# Point mutations in a nanobody against L-fucose mutarotase

Target, L-fucose mutarotase from Actinomycetes: MLLGIDPLLTGELLSALDAMGHSDGICVADAHFPAARLGRRVLDLPGAGTPAVVRAVRSVLPLDDTDPLDLMQPADDGRLPVQDELVTAARLDPAEARMVERHAFYDLAARCFVVVRTGETRTYGNAIVRKGVVPAAREGA

Starting binder, a 115-residue nanobody (VHH): QVQLQESGGGLVQAGGSLRLSCAVSGIIFSKYDMYWYRQAPGKQRELVAIIFVKGLLIYADSAKGRFTISRDNTKNTVYLQMDNLKPEDTAVYYCNANKGGRRYWGQGTQVTVSS

Backbone model:
């Protein structure tokens, strides 16, 4: 546990986030998601929900300008409450969140740098967050 | 009223090509992600290809290397170029427009590939 760092950002998760390049994805997966099959690198946070993990990741990770956030299209039209929470946690305009068909989402998740397997029990509670460029350091700091 | 109308289906011999079109009205087309799905008799509807608003393309494994999705925002039309067709490509093909998870579907166009 570090000053100024969300407690969900474990050393292993921080190491992964720092190692990610521009446009690399982190998949924050609900408990139903096939993380072990799809992820080349899987980190476990079983006590957390996906919105809390996305919020923690976003506290240190800048968003990609092109494809900042992917969510999995539910069976019905529109978004589920858990997905509205994910958009809010990412601090993103809802119009910028992309809805992706389930199998296409699996393909994108398989290309992510890391998959975080969470304890989120709500279905379709998955997100892919993509890393942007870290802003230049502020002068006079 | 939102309308999606597919065209360009038909009967073709294996190895042949078809170009499907989907003309869209009643929405701001340039703001919608566009999908092609297909459904064979007795099977579940499956994804074929996606073209996102910002240009990313996704293809199902069955379509990679043979099918090309494209769009023309000035004509409010999405296309599916299908080359080297196989009998297993026989299905009804549907276009779909998606914004924020709200979806609109076309009526479908039949593609039949004979051996």

The site comprised target loop residues 65–67, 73–79 and Glu101, the Arg98–Val100 strand, and helix residues Ala104, Asp107 and Leu108. The binder's CDR3 lay against the 73–79 loop, while CDR2 spanned Thr66, the strand and the helix. Binder Tyr35 in CDR1 hydrogen-bonded to the backbone of target Met99 and Glu101, and joined framework Tyr37 and Leu47 in packing against that glutamate. Numbering is sequential along each chain, not by an antibody scheme.

All structures and binding outcomes described here were predicted by computation, and none was measured.

## N98S

N98S in CDR3 gave a far poorer predicted binder than the starting design, the first running best. Binder Asn98 had hydrogen-bonded to target Gln73, and the variant could not be placed reliably on the target. Serine is also polar, but was probably too short to keep that bond.

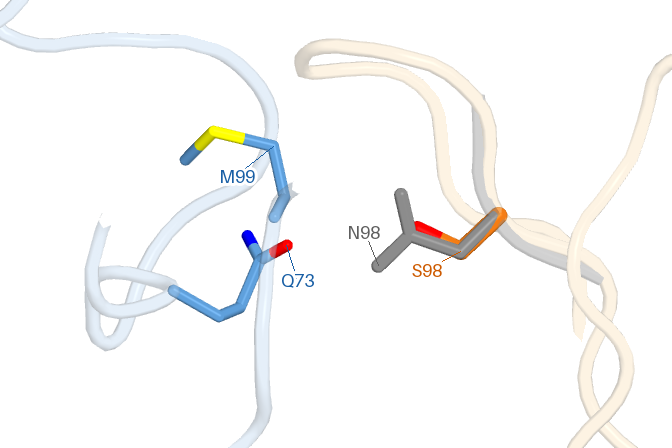
N98S overlaid on the earlier pose near target Gln73 and Met99, with the old side chain gray, the new one orange and target residues blue, as in all close-ups. Each close-up shows one of several predicted models, with close polar atoms joined by dashes; a bond that most other predictions lack is treated as absent in the text.

## F52V

With F52V in CDR2, predicted affinity was much lower. The binder's Phe52 ring had rested against target Arg98 and Val100, whereas valine yielded no dependable model of the complex. A small branched side chain likely could not cover the same stretch of strand.

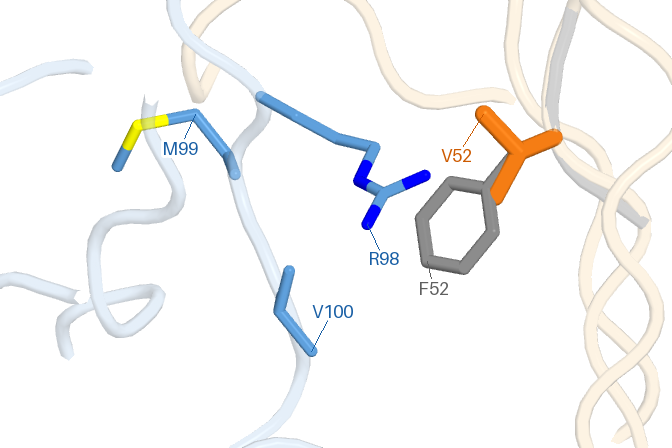
F52V superimposed on the earlier pose, with target Arg98, Met99 and Val100.

## R103Q

The CDR3 mutation R103Q lowered predicted affinity. Binder Arg103 had packed against target Gln73, hydrogen-bonded to the Ala75 backbone and formed a salt bridge with Asp77. Glutamine kept only the packing, and binder Tyr35 also lost its packing against target Glu101. This acidic loop appeared to suit a long, positive side chain.

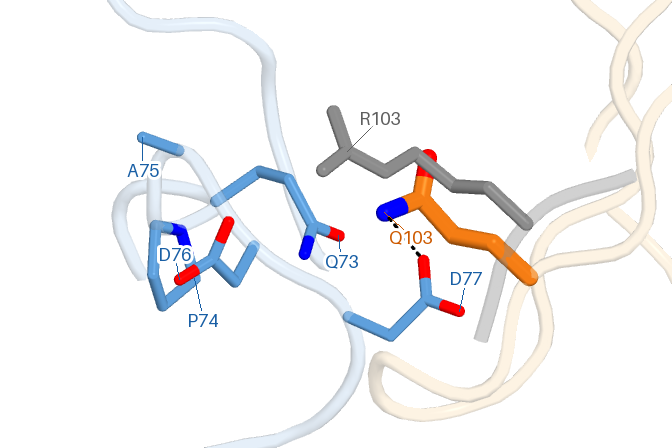
R103Q beside the target loop from Gln73 to Asp77.

## L56Y

L56Y in CDR2 produced a much poorer predicted binder. Binder Leu56 had only grazed target Arg98, yet tyrosine left the binding mode unresolved. So little contact could not account for the drop, although a bulky ring may have been hard to accommodate.

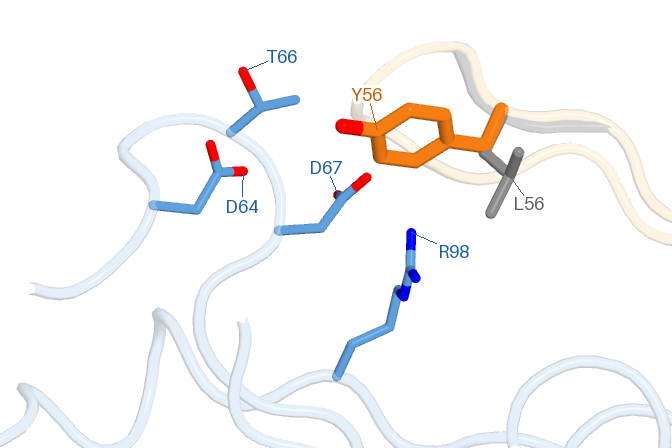
L56Y placed on the earlier pose, near target Asp64, Thr66, Asp67 and Arg98.

## K54D

Predicted affinity fell steeply with K54D in CDR2. Binder Lys54 had packed against target Thr66, hydrogen-bonded to its backbone and paired with Glu96. No credible pose emerged with aspartate, which lacks lysine's reach and hydrogen-bond donor and was probably repelled by target Asp65, Asp67 and Glu96.

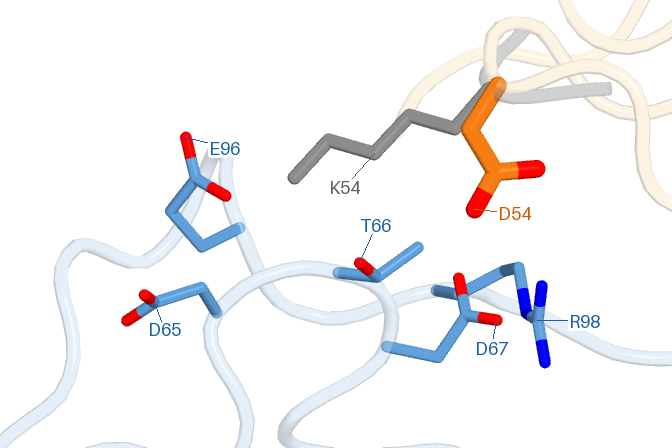
K54D overlaid on the earlier pose, with target Asp65, Thr66, Asp67, Glu96 and Arg98.

## G101V

G101V in CDR3 made the nanobody a far poorer predicted binder. The backbone of binder Gly101 had hydrogen-bonded to target Gln73 and to the Gly78 backbone. Valine instead packed against target Arg79 in a shifted pose. Binder Ile58 gained contact with target Asp107, but binder Tyr35 lost both hydrogen bonds and Phe52 left target Val100. A side chain here seemed to obstruct the close approach of the loops.

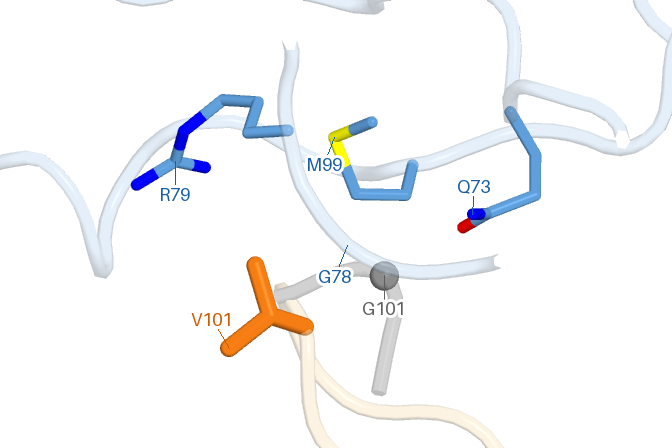
G101V with target Gln73, Gly78, Arg79 and Met99.

## G100F

At the neighboring CDR3 position, G100F sharply lowered predicted affinity. Binder Gly100 had made only faint contact with target Gly78, Arg79 and Met99, and the phenylalanine variant had no well-defined pose. The ring may have lacked room, or the loop may have needed glycine's flexibility.

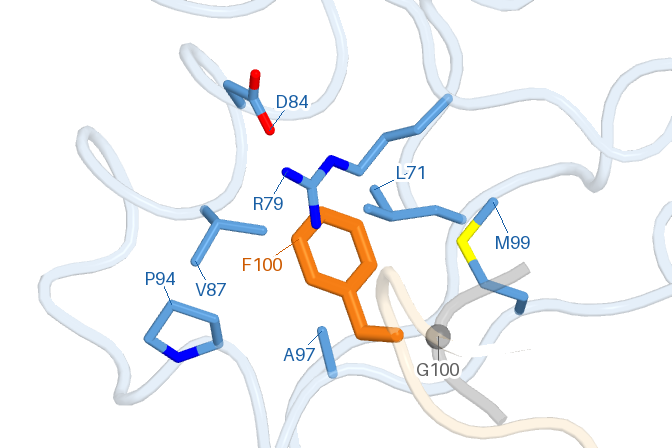
G100F among target Leu71, Arg79, Asp84, Val87, Pro94, Ala97 and Met99.

## F52W

The F52W variant was a much poorer predicted binder. Phenylalanine's packing against target Arg98 and Val100 gave way to an uncertain model of the complex. Together with the valine result, this suggested that the strand suited a side chain of phenylalanine's particular size and shape.

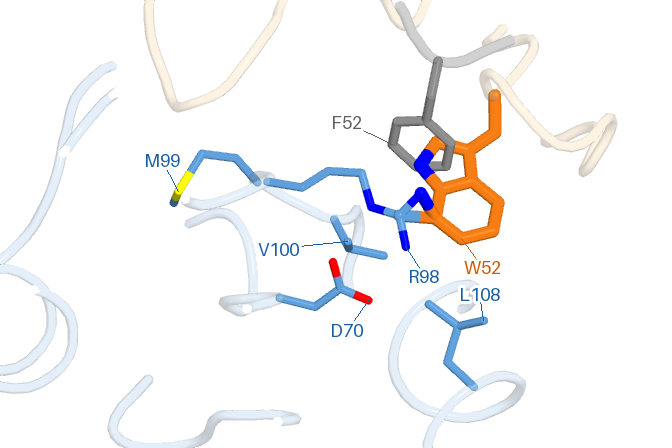
F52W with target Asp70, Arg98, Met99, Val100 and Leu108.

## G101T

For G101T, predicted affinity was far below that of the running best. Glycine's backbone bonds to target Gln73 and Gly78 had no identifiable replacement, as the variant could not be positioned reliably. Threonine is branched like valine, and its hydroxyl apparently did not offset that bulk.

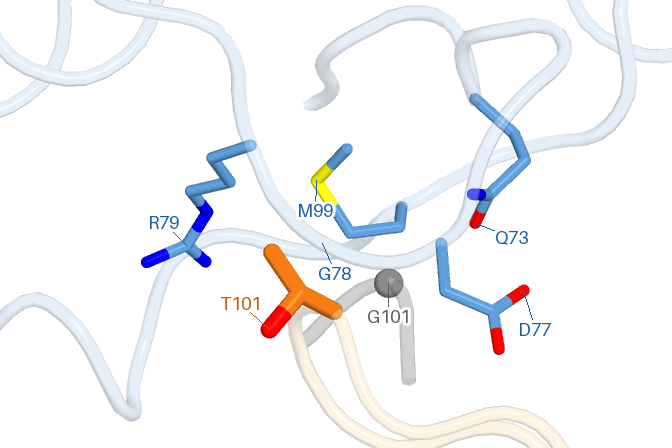
G101T superimposed on the earlier pose, with target Gln73, Asp77, Gly78, Arg79 and Met99.

## G101A

G101A yielded a poorer predicted binder. The pose moved, and the residue's backbone bonded to that of target Ala95 and Ala97 instead of to Gln73 and Gly78. Binder Asp33 gained a salt bridge with target Arg98, while binder Leu56 and Ile58 met target Arg111 and Asp107, respectively. However, binder Tyr35 lost its hydrogen bonds and packing. Even a methyl group seemed incompatible with the original arrangement.

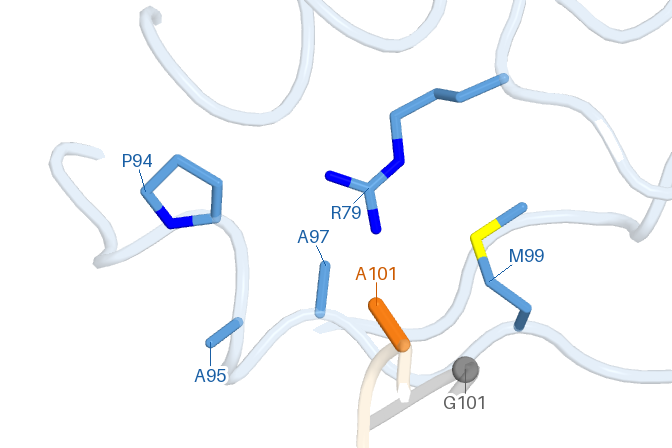
G101A with the old binder laid onto the new pose, near target Arg79, Pro94, Ala95, Ala97 and Met99.

## R102K

R102K in CDR3 raised predicted affinity and became the running best. Binder Arg102 had only brushed target Asp77 and Gly78, whereas lysine packed against Asp77 and formed a salt bridge with it, as binder Arg103 already did. Since the charge was unchanged, the gain probably came from its better placement on the shorter, slimmer side chain.

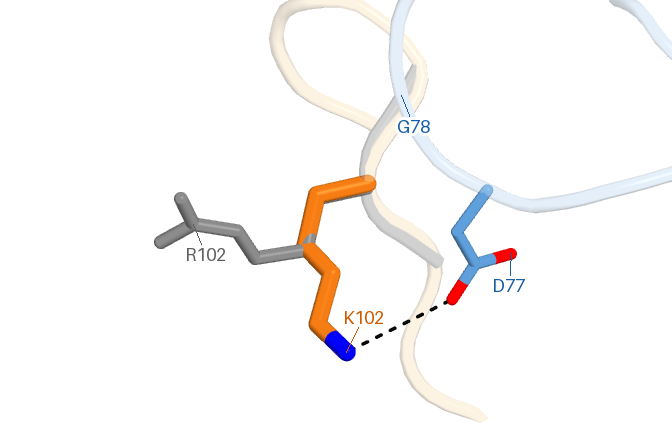
R102K next to target Asp77 and Gly78.

## G101K

Added to R102K, G101K gave a far poorer predicted binder. Where glycine had bonded to target Gln73 and Gly78, lysine produced no trustworthy pose. Positive charge near the acidic loop apparently could not make up for placing a side chain here.

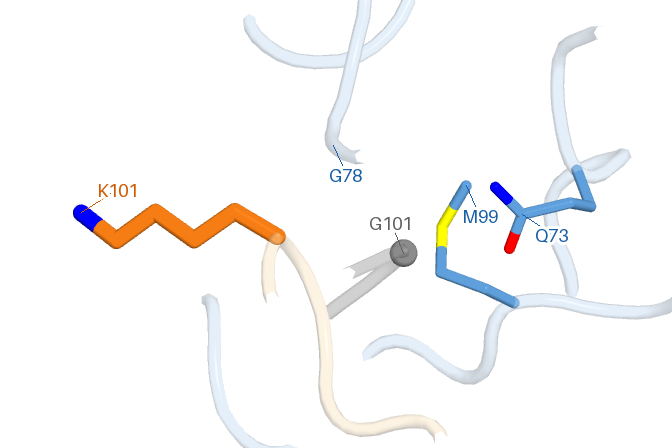
G101K placed on the earlier pose, with target Gln73, Gly78 and Met99.

## L56E

With L56E in CDR2, the nanobody was a better predicted binder, and the mutation was carried forward alongside R102K. Leucine had made marginal contact with target Asp67 and Arg98, while glutamate formed a salt bridge with Arg98. That pairing seemingly outweighed both the like charge of nearby Asp67 and the loss of the bridge between binder Lys54 and target Glu96.

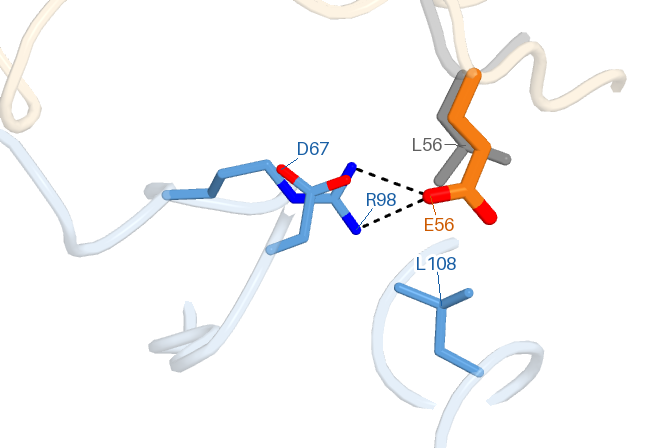
L56E with target Asp67, Arg98 and Leu108.

## I58L

I58L in CDR2 left predicted affinity essentially unchanged and was not retained. Binder Ile58 had packed against target Ala104 and Leu108, and leucine kept only the Leu108 contact. This hydrophobic patch on the helix appeared to accept either isomer.

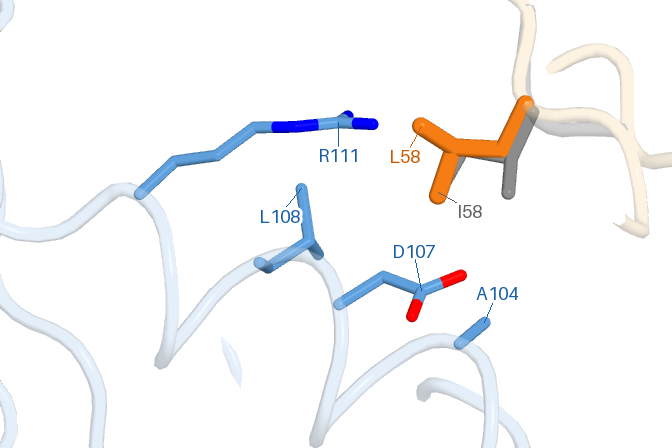
I58L against target Ala104, Asp107, Leu108 and Arg111.

## G101D

Predicted affinity was much lower with G101D. Aspartate traded glycine's backbone bonds to target Gln73 and Gly78 for a salt bridge with Arg79. The backbone of binder Leu57 bonded to target Arg111, and binder Ile58 reached target Asp107. As with valine, though, binder Tyr35 lost both hydrogen bonds and Phe52 left target Val100. The new contacts apparently did not compensate for the disrupted ones.

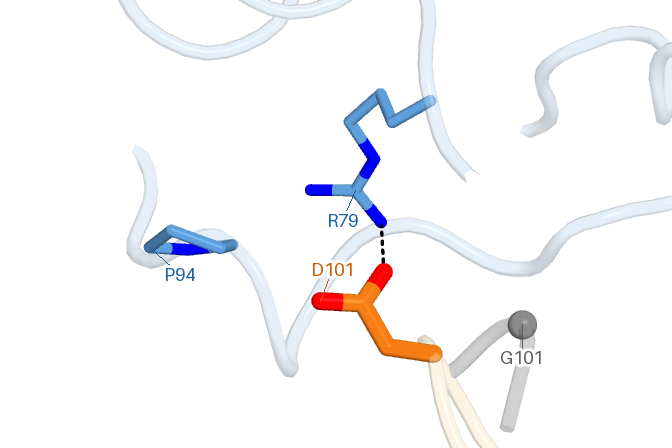
G101D with the old binder laid onto the new pose, near target Arg79 and Pro94.

## K54N

K54N resulted in a poorer predicted binder. In the running best, binder Lys54 had packed against target Thr66 and hydrogen-bonded to the backbone of Asp65 and Thr66. Asparagine bonded only to target Asp67. It presumably lacked lysine's reach and charge, while avoiding the repulsion that may explain the larger drop with aspartate.

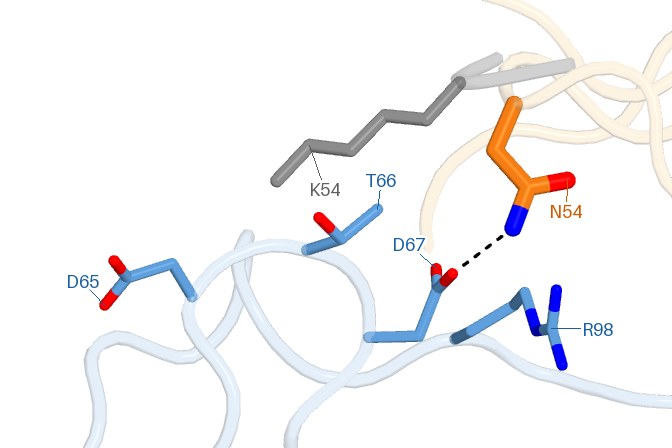
K54N with target Asp65, Thr66, Asp67 and Arg98.

## E56W

E56W caused a large fall in predicted affinity. It removed the carboxylate paired with target Arg98, and although it also removed the like charge beside Asp67, no reliable pose was found. The similar result with tyrosine suggested that this polar spot was unsuited to large aromatic rings.

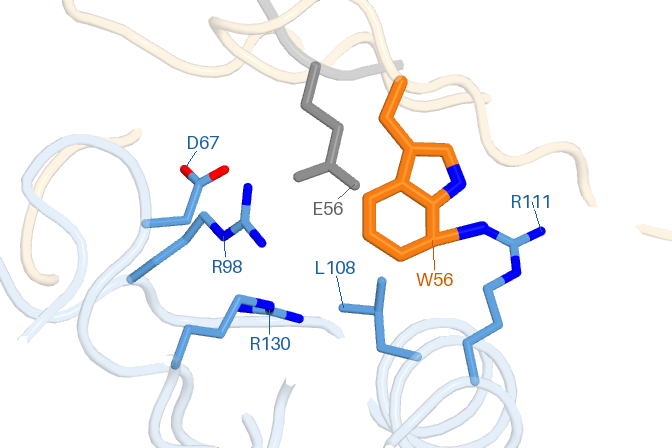
E56W with target Asp67, Arg98, Leu108, Arg111 and Arg130.

## Overall best design

The best design carried L56E and R102K. It was a far better predicted binder than the starting nanobody, and its interface was modelled with confidence.

Final sequence: QVQLQESGGGLVQAGGSLRLSCAVSGIIFSKYDMYWYRQAPGKQRELVAIIFVKGELIYADSAKGRFTISRDNTKNTVYLQMDNLKPEDTAVYYCNANKGGKRYWGQGTQVTVSS

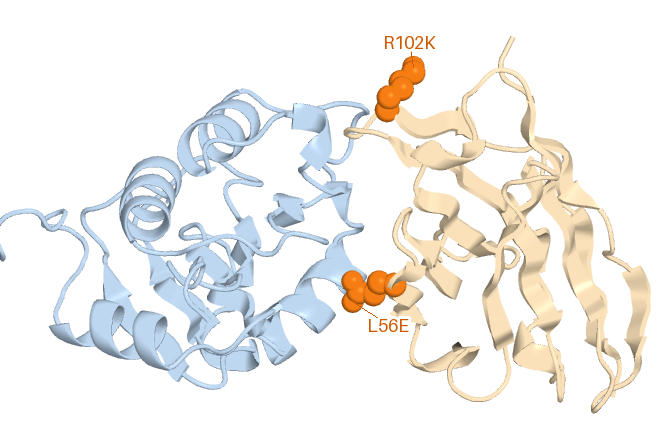
The final complex, with the target pale blue, the binder pale orange and the side chains of mutations L56E and R102K as orange spheres.

## What the predictions favored at this site

In CDR3, the predictions favored binder Lys102 and Arg103 as positive partners for target Asp77, with binder Asn98 reaching target Gln73. Binder Gly101 was best left without a side chain, since small, branched and charged replacements all lowered predicted affinity. Gly100 did not tolerate phenylalanine, the only replacement tried there.

In CDR2, they favored binder Phe52 over target Arg98 and Val100, Lys54 against the backbone of target Asp65 and Thr66, and Glu56 paired with target Arg98. Isoleucine or leucine at binder position 58 suited target Leu108. Binder Tyr35, Tyr37 and Leu47 around target Glu101 were never mutated, but Tyr35 lost contacts in several poorer predicted binders.

The predictions argued against large aromatics at binder position 56, valine or tryptophan at 52, shorter side chains at 54, 98 and 103, and especially an acid at 54. They favored salt bridges added from positions that had made little contact, provided the backbone hydrogen bonds at the core of the interface were preserved.